# A nanobody against a Thermotogaceae single-stranded DNA-binding protein

Target, the single-stranded DNA-binding protein: MPYFNRVILVGRITRDPETRYTTSGRMVATFNLAVNRPPRPDAEEVTDFIRIVTFGKLAEFAKMYLKKGQLILVEGELRLQRWQARDGTTRTTAEIWARDIRFLERKSVSETVEPEFEEEEETEFAESESQIENSDEDIFDDFWRESENPDEPPF

Starting nanobody: QVQLVESGGGLVQAGGSLRLSCAASRSLSRFSLVGWYRQAPGKQRELVADIALNGRTNYADSVKGRFTIARDNAKNTAYLQMNSLKPEDTAVYYCNAALGLSLGNELWGQGTQVTVSS

Backbone model:
Amino acid sequence: MPYFNRVILVGRITRDPETRYTTSGRMVATFNLAVNRPPRPDAEEVTDFIRIVTFGKLAEFAKMYLKKGQLILVEGELRLQRWQARDGTTRTTAEIWARDIRFLERKSVSETVEPEFEEEEETEFAESESQIENSDEDIFDDFWRESENPDEPPF
Amino acid sequence: QVQLVESGGGLVQAGGSLRLSCAASRSLSRFSLVGWYRQAPGKQRELVADIALNGRTNYADSVKGRFTIARDNAKNTAYLQMNSLKPEDTAVYYCNAALGLSLGNELWGQGTQVTVSS
Repeated sequence: MPYFNRVILVGRITRDPETRYTTSGRMVATFNLAVNRPPRPDAEEVTDFIRIVTFGKLAEFAKMYLKKGQLILVEGELRLQRWQARDGTTRTTAEIWARDIRFLERKSVSETVEPEFEEEEETEFAESESQIENSDEDIFDDFWRESENPDEPPF
Repeated sequence: QVQLVESGGGLVQAGGSLRLSCAASRSLSRFSLVGWYRQAPGKQRELVADIALNGRTNYADSVKGRFTIARDNAKNTAYLQMNSLKPEDTAVYYCNAALGLSLGNELWGQGTQVTVSS
């Protein structure tokens, strides 16, 4: 059964991420991403506001590093969450379940921290080596592992 | 292919200071997050400090106030200034650079030994 579901967005965070925890203690962080549409000569500018959901370790990093106004790239999967409104109708909410987030702007060029003067350089030390293997499959495993919440919205 | 090379490790007396450097072979500014981890014998690797491209920092509680992380994207180098060193800071220190905030899109240096004698 073939399938593919991937969304890539560039936009600005509209407010600091909101966080909560699942019953198993896994963090969930959510925010909206403001994504501008390409400009048109005779049309008004349009901005789409897209709900981004992060789980587990990525949610912890999102809480720690993301802030309102930052320009980021989000890579994730589109999820359509169905729910029953009070009037009995079925409603659908679109959200992006993030797999990765990258910063696209850096802080001002003046943010270099000046090192303190060194005082002791007395000895040499032979380094031992350790090896860490990288694998593209680790990304998928970590994502699936940390998003063990059901395929239902975490609210 | 990007490589990370640590330097600045060694043997130092308790209360002393060391500065670790992590030189990237290519542009460091492509990495959303750069940081230092350490591993003592028989222990799990733990985060020491990291710094995001946007300048936000995070420190392990055990090093707050003593260690300072910086990144100089123009020089493709990250620094860890370690002051007031303690014997419990003895470990192999690894530079880490991540393209994004998810795990698995990252590079590791080979490590540099820091030994703090009492």

The site joined a helical stretch of the target, carrying Phe61, Met64 and Tyr65, to a strand and loop running from Arg99 to Lys107. The nanobody's CDR2 lay against the target's Tyr65 and Phe103, CDR1 touched the same pair, and CDR3 met the target's Phe61, Asp100, Ile101 and Phe103.

Every structure and binding outcome described here was computed, not measured. Residues are numbered sequentially along each chain, not by an antibody scheme. Swaps always refer to the nanobody, and each step was compared with the incumbent, the best design up to that point.

## CDR3 and CDR2 on the strand and helix

The first step, Leu99Glu, raised predicted affinity. The leucine in CDR3 had only grazed the target's Arg102, whereas glutamate formed a salt bridge with it. A carboxylate suits an arginine neighbour better than a hydrocarbon does, which probably explains the gain, although the pose also shifted. This variant became the incumbent.

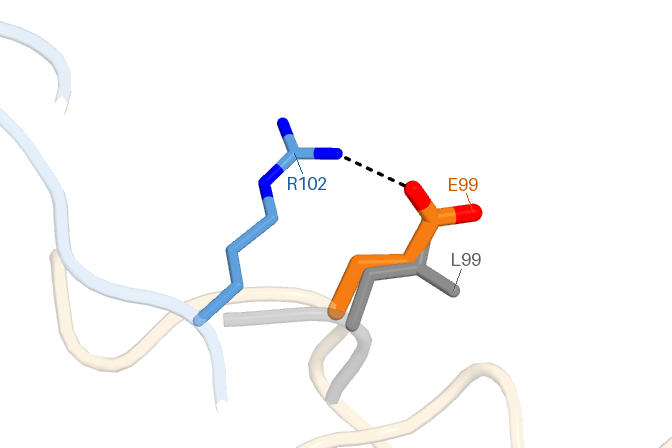
Leu99Glu beside the target's Arg102, with the old side chain gray, the new one orange and target residues blue. These views use one predicted model apiece and draw its polar contacts as dashes; only those that persist from model to model count as bonds in the text.

With Ala52Pro + Thr57Ile, both in CDR2, the modelled interaction got much weaker. The binder's Ala52 had rested against the target's Tyr65 and Phe103, while its Thr57 merely brushed Tyr65. The variant could not be placed reliably on the target. Proline may have distorted the loop, but the two swaps could not be separated.

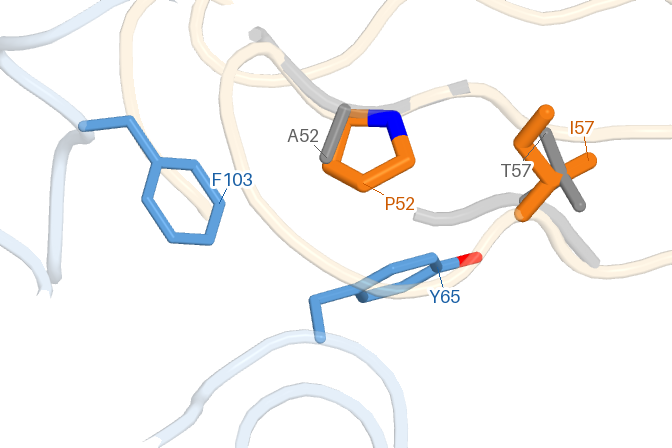
Ala52Pro + Thr57Ile with the target's Tyr65 and Phe103, the variant laid onto the earlier design's pose.

Leu101Ile was predicted to weaken binding sharply. This CDR3 leucine had nestled among the target's Phe61, Ile101 and Phe103. Isoleucine kept the backbone hydrogen bonds to the target's Asp100 and Ile101, but its side chain lay against Leu58 and Phe61 instead. The binder's Ser102 also lost its side-chain hydrogen bond to Asp100. Since the two side chains are isomers, shape seemed to matter here as well as hydrophobicity.

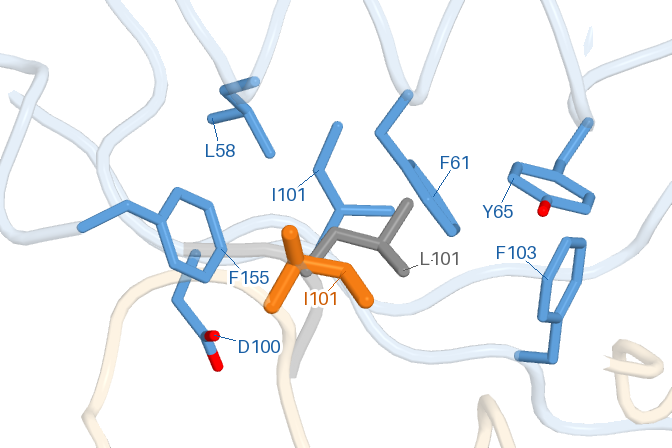
Leu101Ile among the target's Leu58, Phe61, Ile101 and Phe103.

Leu101His, at the same position, sent computed binding far down. No dependable pose emerged to compare with leucine's contacts. A flat, polar ring was presumably a poor match for the nonpolar hollow that leucine had filled.

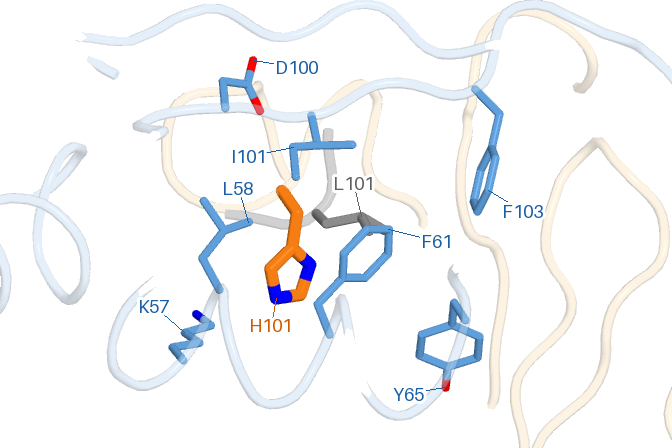
Leu101His with the target's Phe61, Tyr65, Ile101 and Phe103.

Next came Arg56Glu + Gly100Gln, and predicted affinity fell steeply. In CDR2, Arg56 had leaned on the target's Tyr65 and hydrogen-bonded to the Met64 backbone, close to the like charge of Lys67. In CDR3, Gly100 had skimmed the target's Asp100, Ile101 and Arg102. Glutamate could in principle have paired with Lys67, but the variant's placement was too uncertain to show this or to blame either swap.

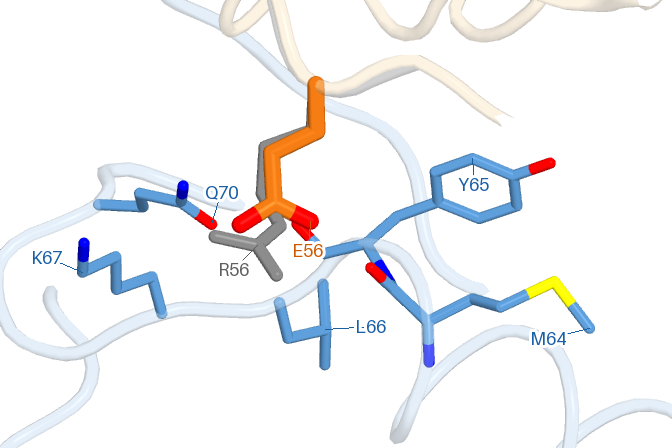
Arg56Glu near the target's Met64, Tyr65 and Lys67, the variant laid onto the earlier design's pose.

The modelled interaction got weaker with Ser102Tyr. This CDR3 serine had held the target's Asp100 through both its backbone and its hydroxyl. Tyrosine kept the backbone bond but lay against the target's Lys57, Leu58 and Phe61, while the binder's Leu103 and Gly104 gained backbone bonds to Asp100. The new contacts apparently did not replace a short hydroxyl well placed for the carboxylate.

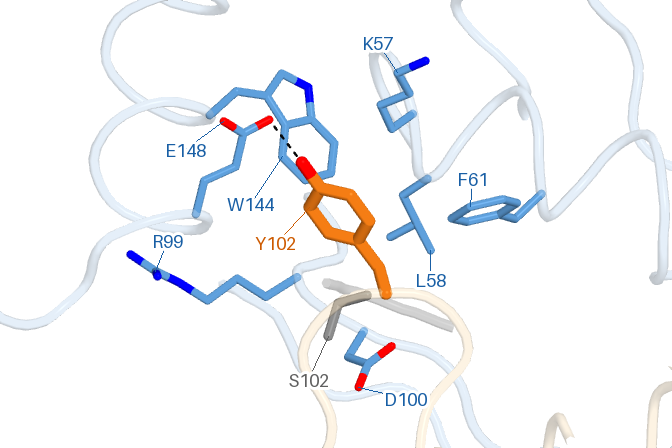
Ser102Tyr with the target's Lys57, Leu58, Phe61 and Asp100.

Leu53Gly brought a large drop in computed binding. The CDR2 leucine had covered the target's Phe103, Glu105 and Arg106 and made a backbone hydrogen bond with Lys107. With glycine, the model found no convincing arrangement. Removing the side chain likely cost that packing and loosened the loop as well.

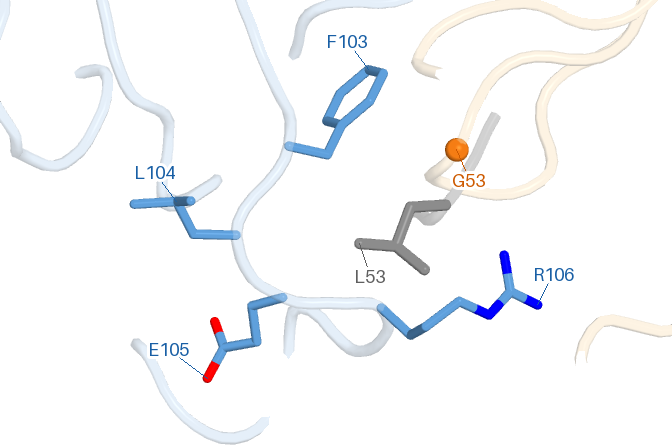
Leu53Gly beside the target's Phe103, Glu105 and Arg106.

## CDR1 and the margins of the site

Ser29Asp was predicted to strengthen binding. The CDR1 serine had hardly reached the target's Arg106, and aspartate formed a salt bridge with it. As at binder position 99, an acid turned a marginal contact with arginine into a charge pair, the likely source of the gain. Asp29 joined Glu99 in the incumbent.

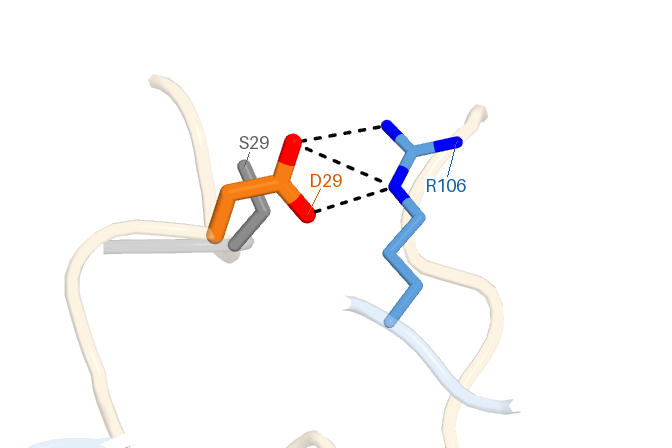
Ser29Asp and the target's Arg106, the old binder laid onto the new pose.

After Gly100Ser, predicted affinity fell. Where glycine had made only glancing contact, serine hydrogen-bonded to the target's Asp100 and pressed on Arg102. However, the binder's neighbouring Leu101 lost its backbone hydrogen bond to Asp100, so the added side chain may have disturbed a more useful interaction.

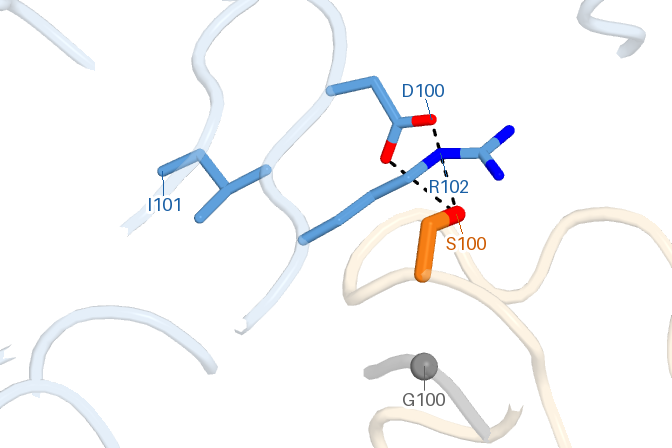
Gly100Ser against the target's Asp100, Ile101 and Arg102.

Arg56Ile + Gly104Glu made the modelled interaction stronger. Isoleucine kept arginine's packing against the target's Tyr65 and Lys67. It gave up the hydrogen bond to the Met64 backbone but removed a positive charge from beside Lys67. Binder position 104, in CDR3, had no lasting target contact before or after. Relief of repulsion was plausible, but neither swap was tested alone, and both entered the incumbent.

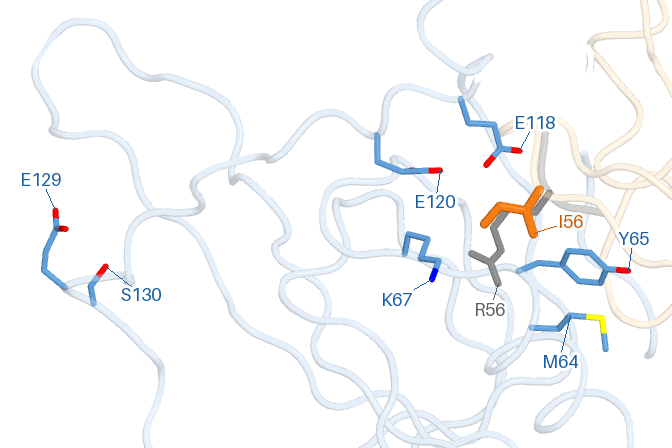
Arg56Ile with the target's Met64, Tyr65 and Lys67.

## The loops beside the target's Tyr65 and Asp100

Computed binding went down heavily with Ala52Leu. Like alanine, leucine touched the target's Tyr65 and Phe103, but its neighbours lost contacts. The binder's Leu53 no longer bonded to the target's Lys107 backbone, and its Asn54 lost both the hydrogen bond to the Tyr65 backbone and its contact with Gln70. The extra bulk probably pushed CDR2 out of position.

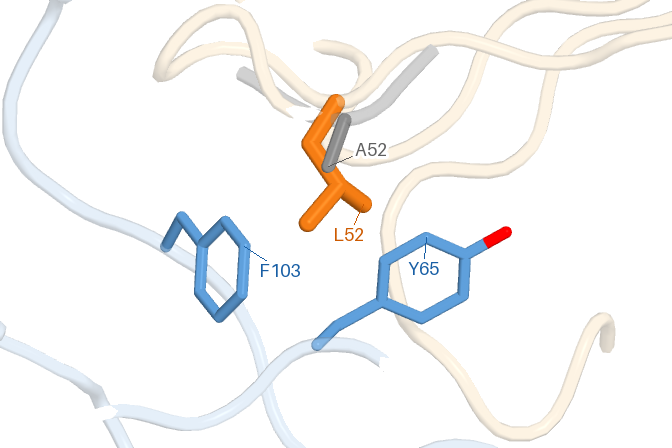
Ala52Leu against the target's Tyr65 and Phe103.

Gly100Ser + Leu103Phe left predicted affinity about the same. Serine again engaged the target's Asp100 and Arg102, and phenylalanine took over leucine's contact with the target's Phe61. Meanwhile, the binder's Leu101 lost touch with the target's Phe103, and its Glu104 came near the like-charged Asp100. Gains and losses may have cancelled, and the incumbent stayed.

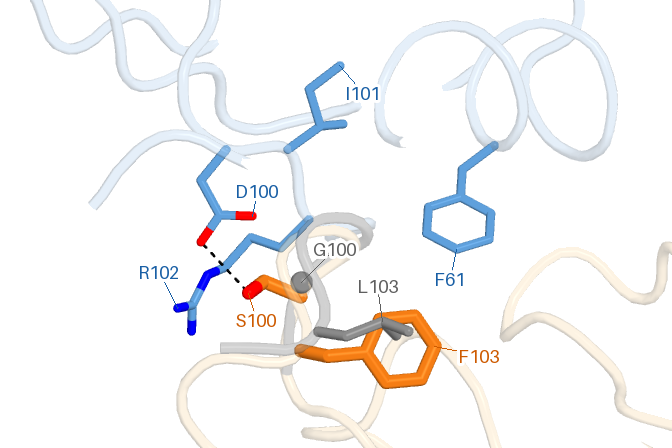
Gly100Ser + Leu103Phe with the target's Phe61, Asp100, Ile101 and Arg102.

Gly100Ser alone, now on this incumbent, was predicted to weaken binding. Serine made the same contacts, the binder's Leu101 again lost its backbone bond to the target's Asp100, and the binder's Glu104 approached that acid. The contrast with the previous step suggested that Leu103Phe had offset serine's cost, perhaps by helping to preserve that backbone bond.

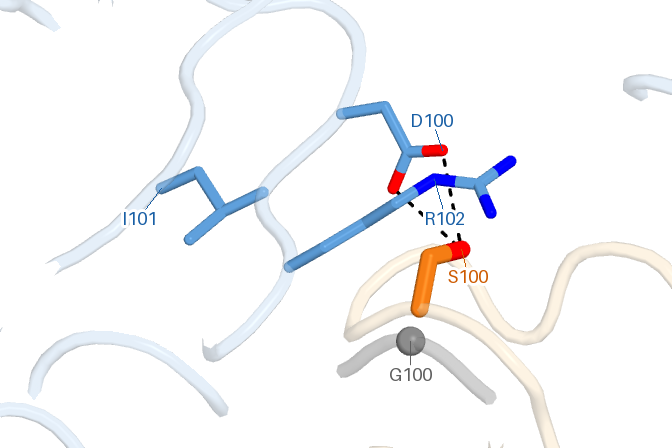
Gly100Ser beside the target's Asp100, Ile101 and Arg102.

Under Ala52Leu + Ile56Arg, the modelled interaction got weaker. Leucine still met the target's Tyr65 and Phe103, and the binder's Asn54 again lost its hold on the Tyr65 backbone and Gln70. The restored arginine hydrogen-bonded to the backbones of the target's Met64 and Tyr65, despite the nearby Lys67. The loss was smaller than with Ala52Leu alone, so arginine may have steadied the crowded loop; it was not simply a liability at this position.

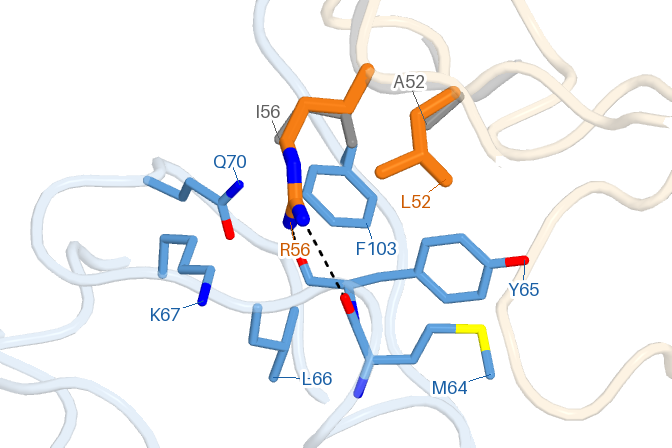
Ala52Leu + Ile56Arg with the target's Met64, Tyr65, Lys67 and Phe103, the old binder laid onto the new pose.

For Ala52Leu + Gly100Ser, predicted affinity fell a long way. Leucine kept alanine's aromatic partners, and serine engaged the target's Asp100 and Arg102 as before. The pose moved, however, and the binder's Asn54 lost its contacts with the target's Tyr65 backbone, Gln70 and Phe103. Each swap had been unfavourable alone, and every variant carrying Ala52Leu had disrupted Asn54.

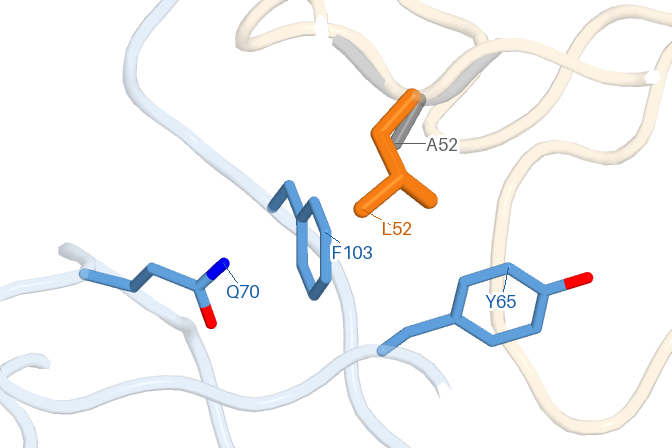
Ala52Leu with the target's Tyr65, Gln70 and Phe103, the old binder laid onto the new pose.

Thr57Ala made no clear difference to computed binding. Neither side chain kept a steady contact with the target, so this CDR2 position seemed to contribute little directly, though the pose shifted. The incumbent kept its threonine.

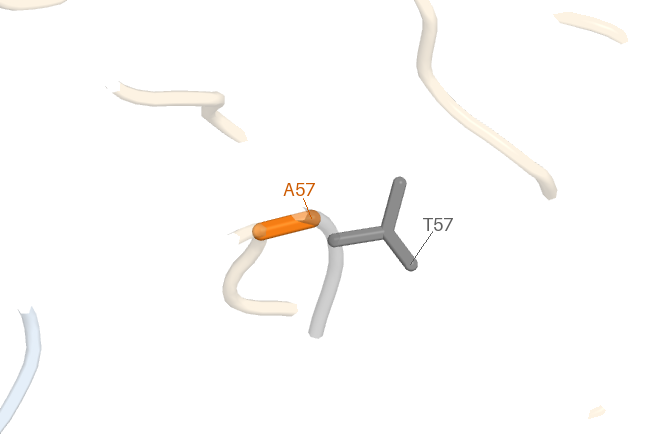
Thr57Ala, with no target residue close enough to be drawn.

Ser102Lys made the modelled interaction far weaker. Lysine kept the backbone hydrogen bond and packing with the target's Asp100, but serine's side-chain bond was gone, no salt bridge replaced it, and the pose moved. As with tyrosine, a longer side chain seemed unable to do the job of the short hydroxyl, even one of opposite charge to the aspartate.

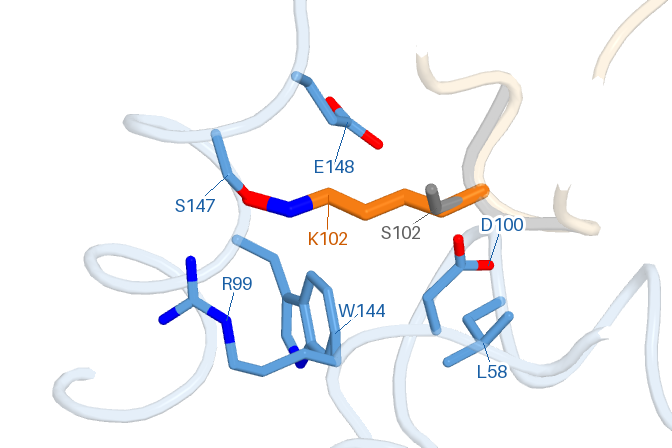
Ser102Lys near the target's Leu58, Arg99 and Asp100, the old binder laid onto the new pose.

## What this target wants from a binder

The best design overall carried Ser29Asp + Arg56Ile + Leu99Glu + Gly104Glu. Its predicted affinity was far above that of the starting nanobody, and its modelled interface was moderately confident.

Final nanobody: QVQLVESGGGLVQAGGSLRLSCAASRSLDRFSLVGWYRQAPGKQRELVADIALNGITNYADSVKGRFTIARDNAKNTAYLQMNSLKPEDTAVYYCNAAEGLSLENELWGQGTQVTVSS

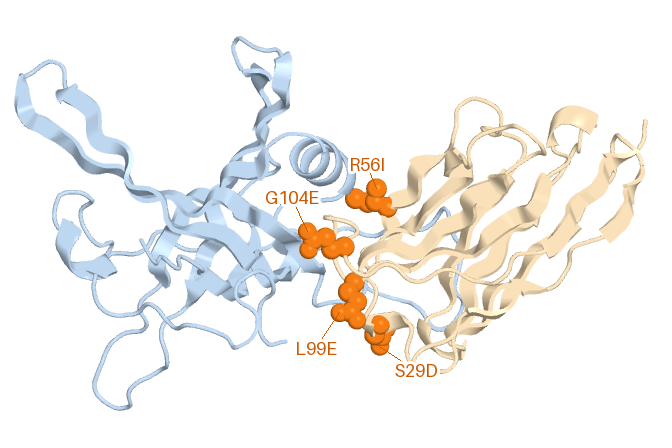
The whole final complex, with the target pale blue, the binder pale orange and side chains that differ from the start as orange spheres.

The predictions favoured a closely fitted hydrophobic core with acidic residues at its edge. The binder's Leu101 filled the space among the target's Phe61, Tyr65, Leu66, Ile101 and Phe103, and its Leu53 covered the target's stretch from Phe103 to Arg106. A small alanine at binder position 52 appeared to let Asn54 reach the target's Tyr65 backbone and Gln70. Against the target's Asp100, the preferred binder residues were glycine at 100 and serine at 102.

The clearest predicted gains came from the binder's Glu99 and Asp29, facing the target's Arg102 and Arg106. Ile56 and Glu104 were favoured only as a pair, while alanine at binder position 57 and phenylalanine at 103 appeared tolerable, the latter tested only alongside Ser100.

The predictions argued against bulk at binder position 52, stripping the side chain from 53, adding serine alone at 100, replacing Leu101 even with its isomer, and putting long side chains at 102. New contacts tended not to pay when they displaced the hydrogen bonds already holding CDR2 and CDR3 to the target.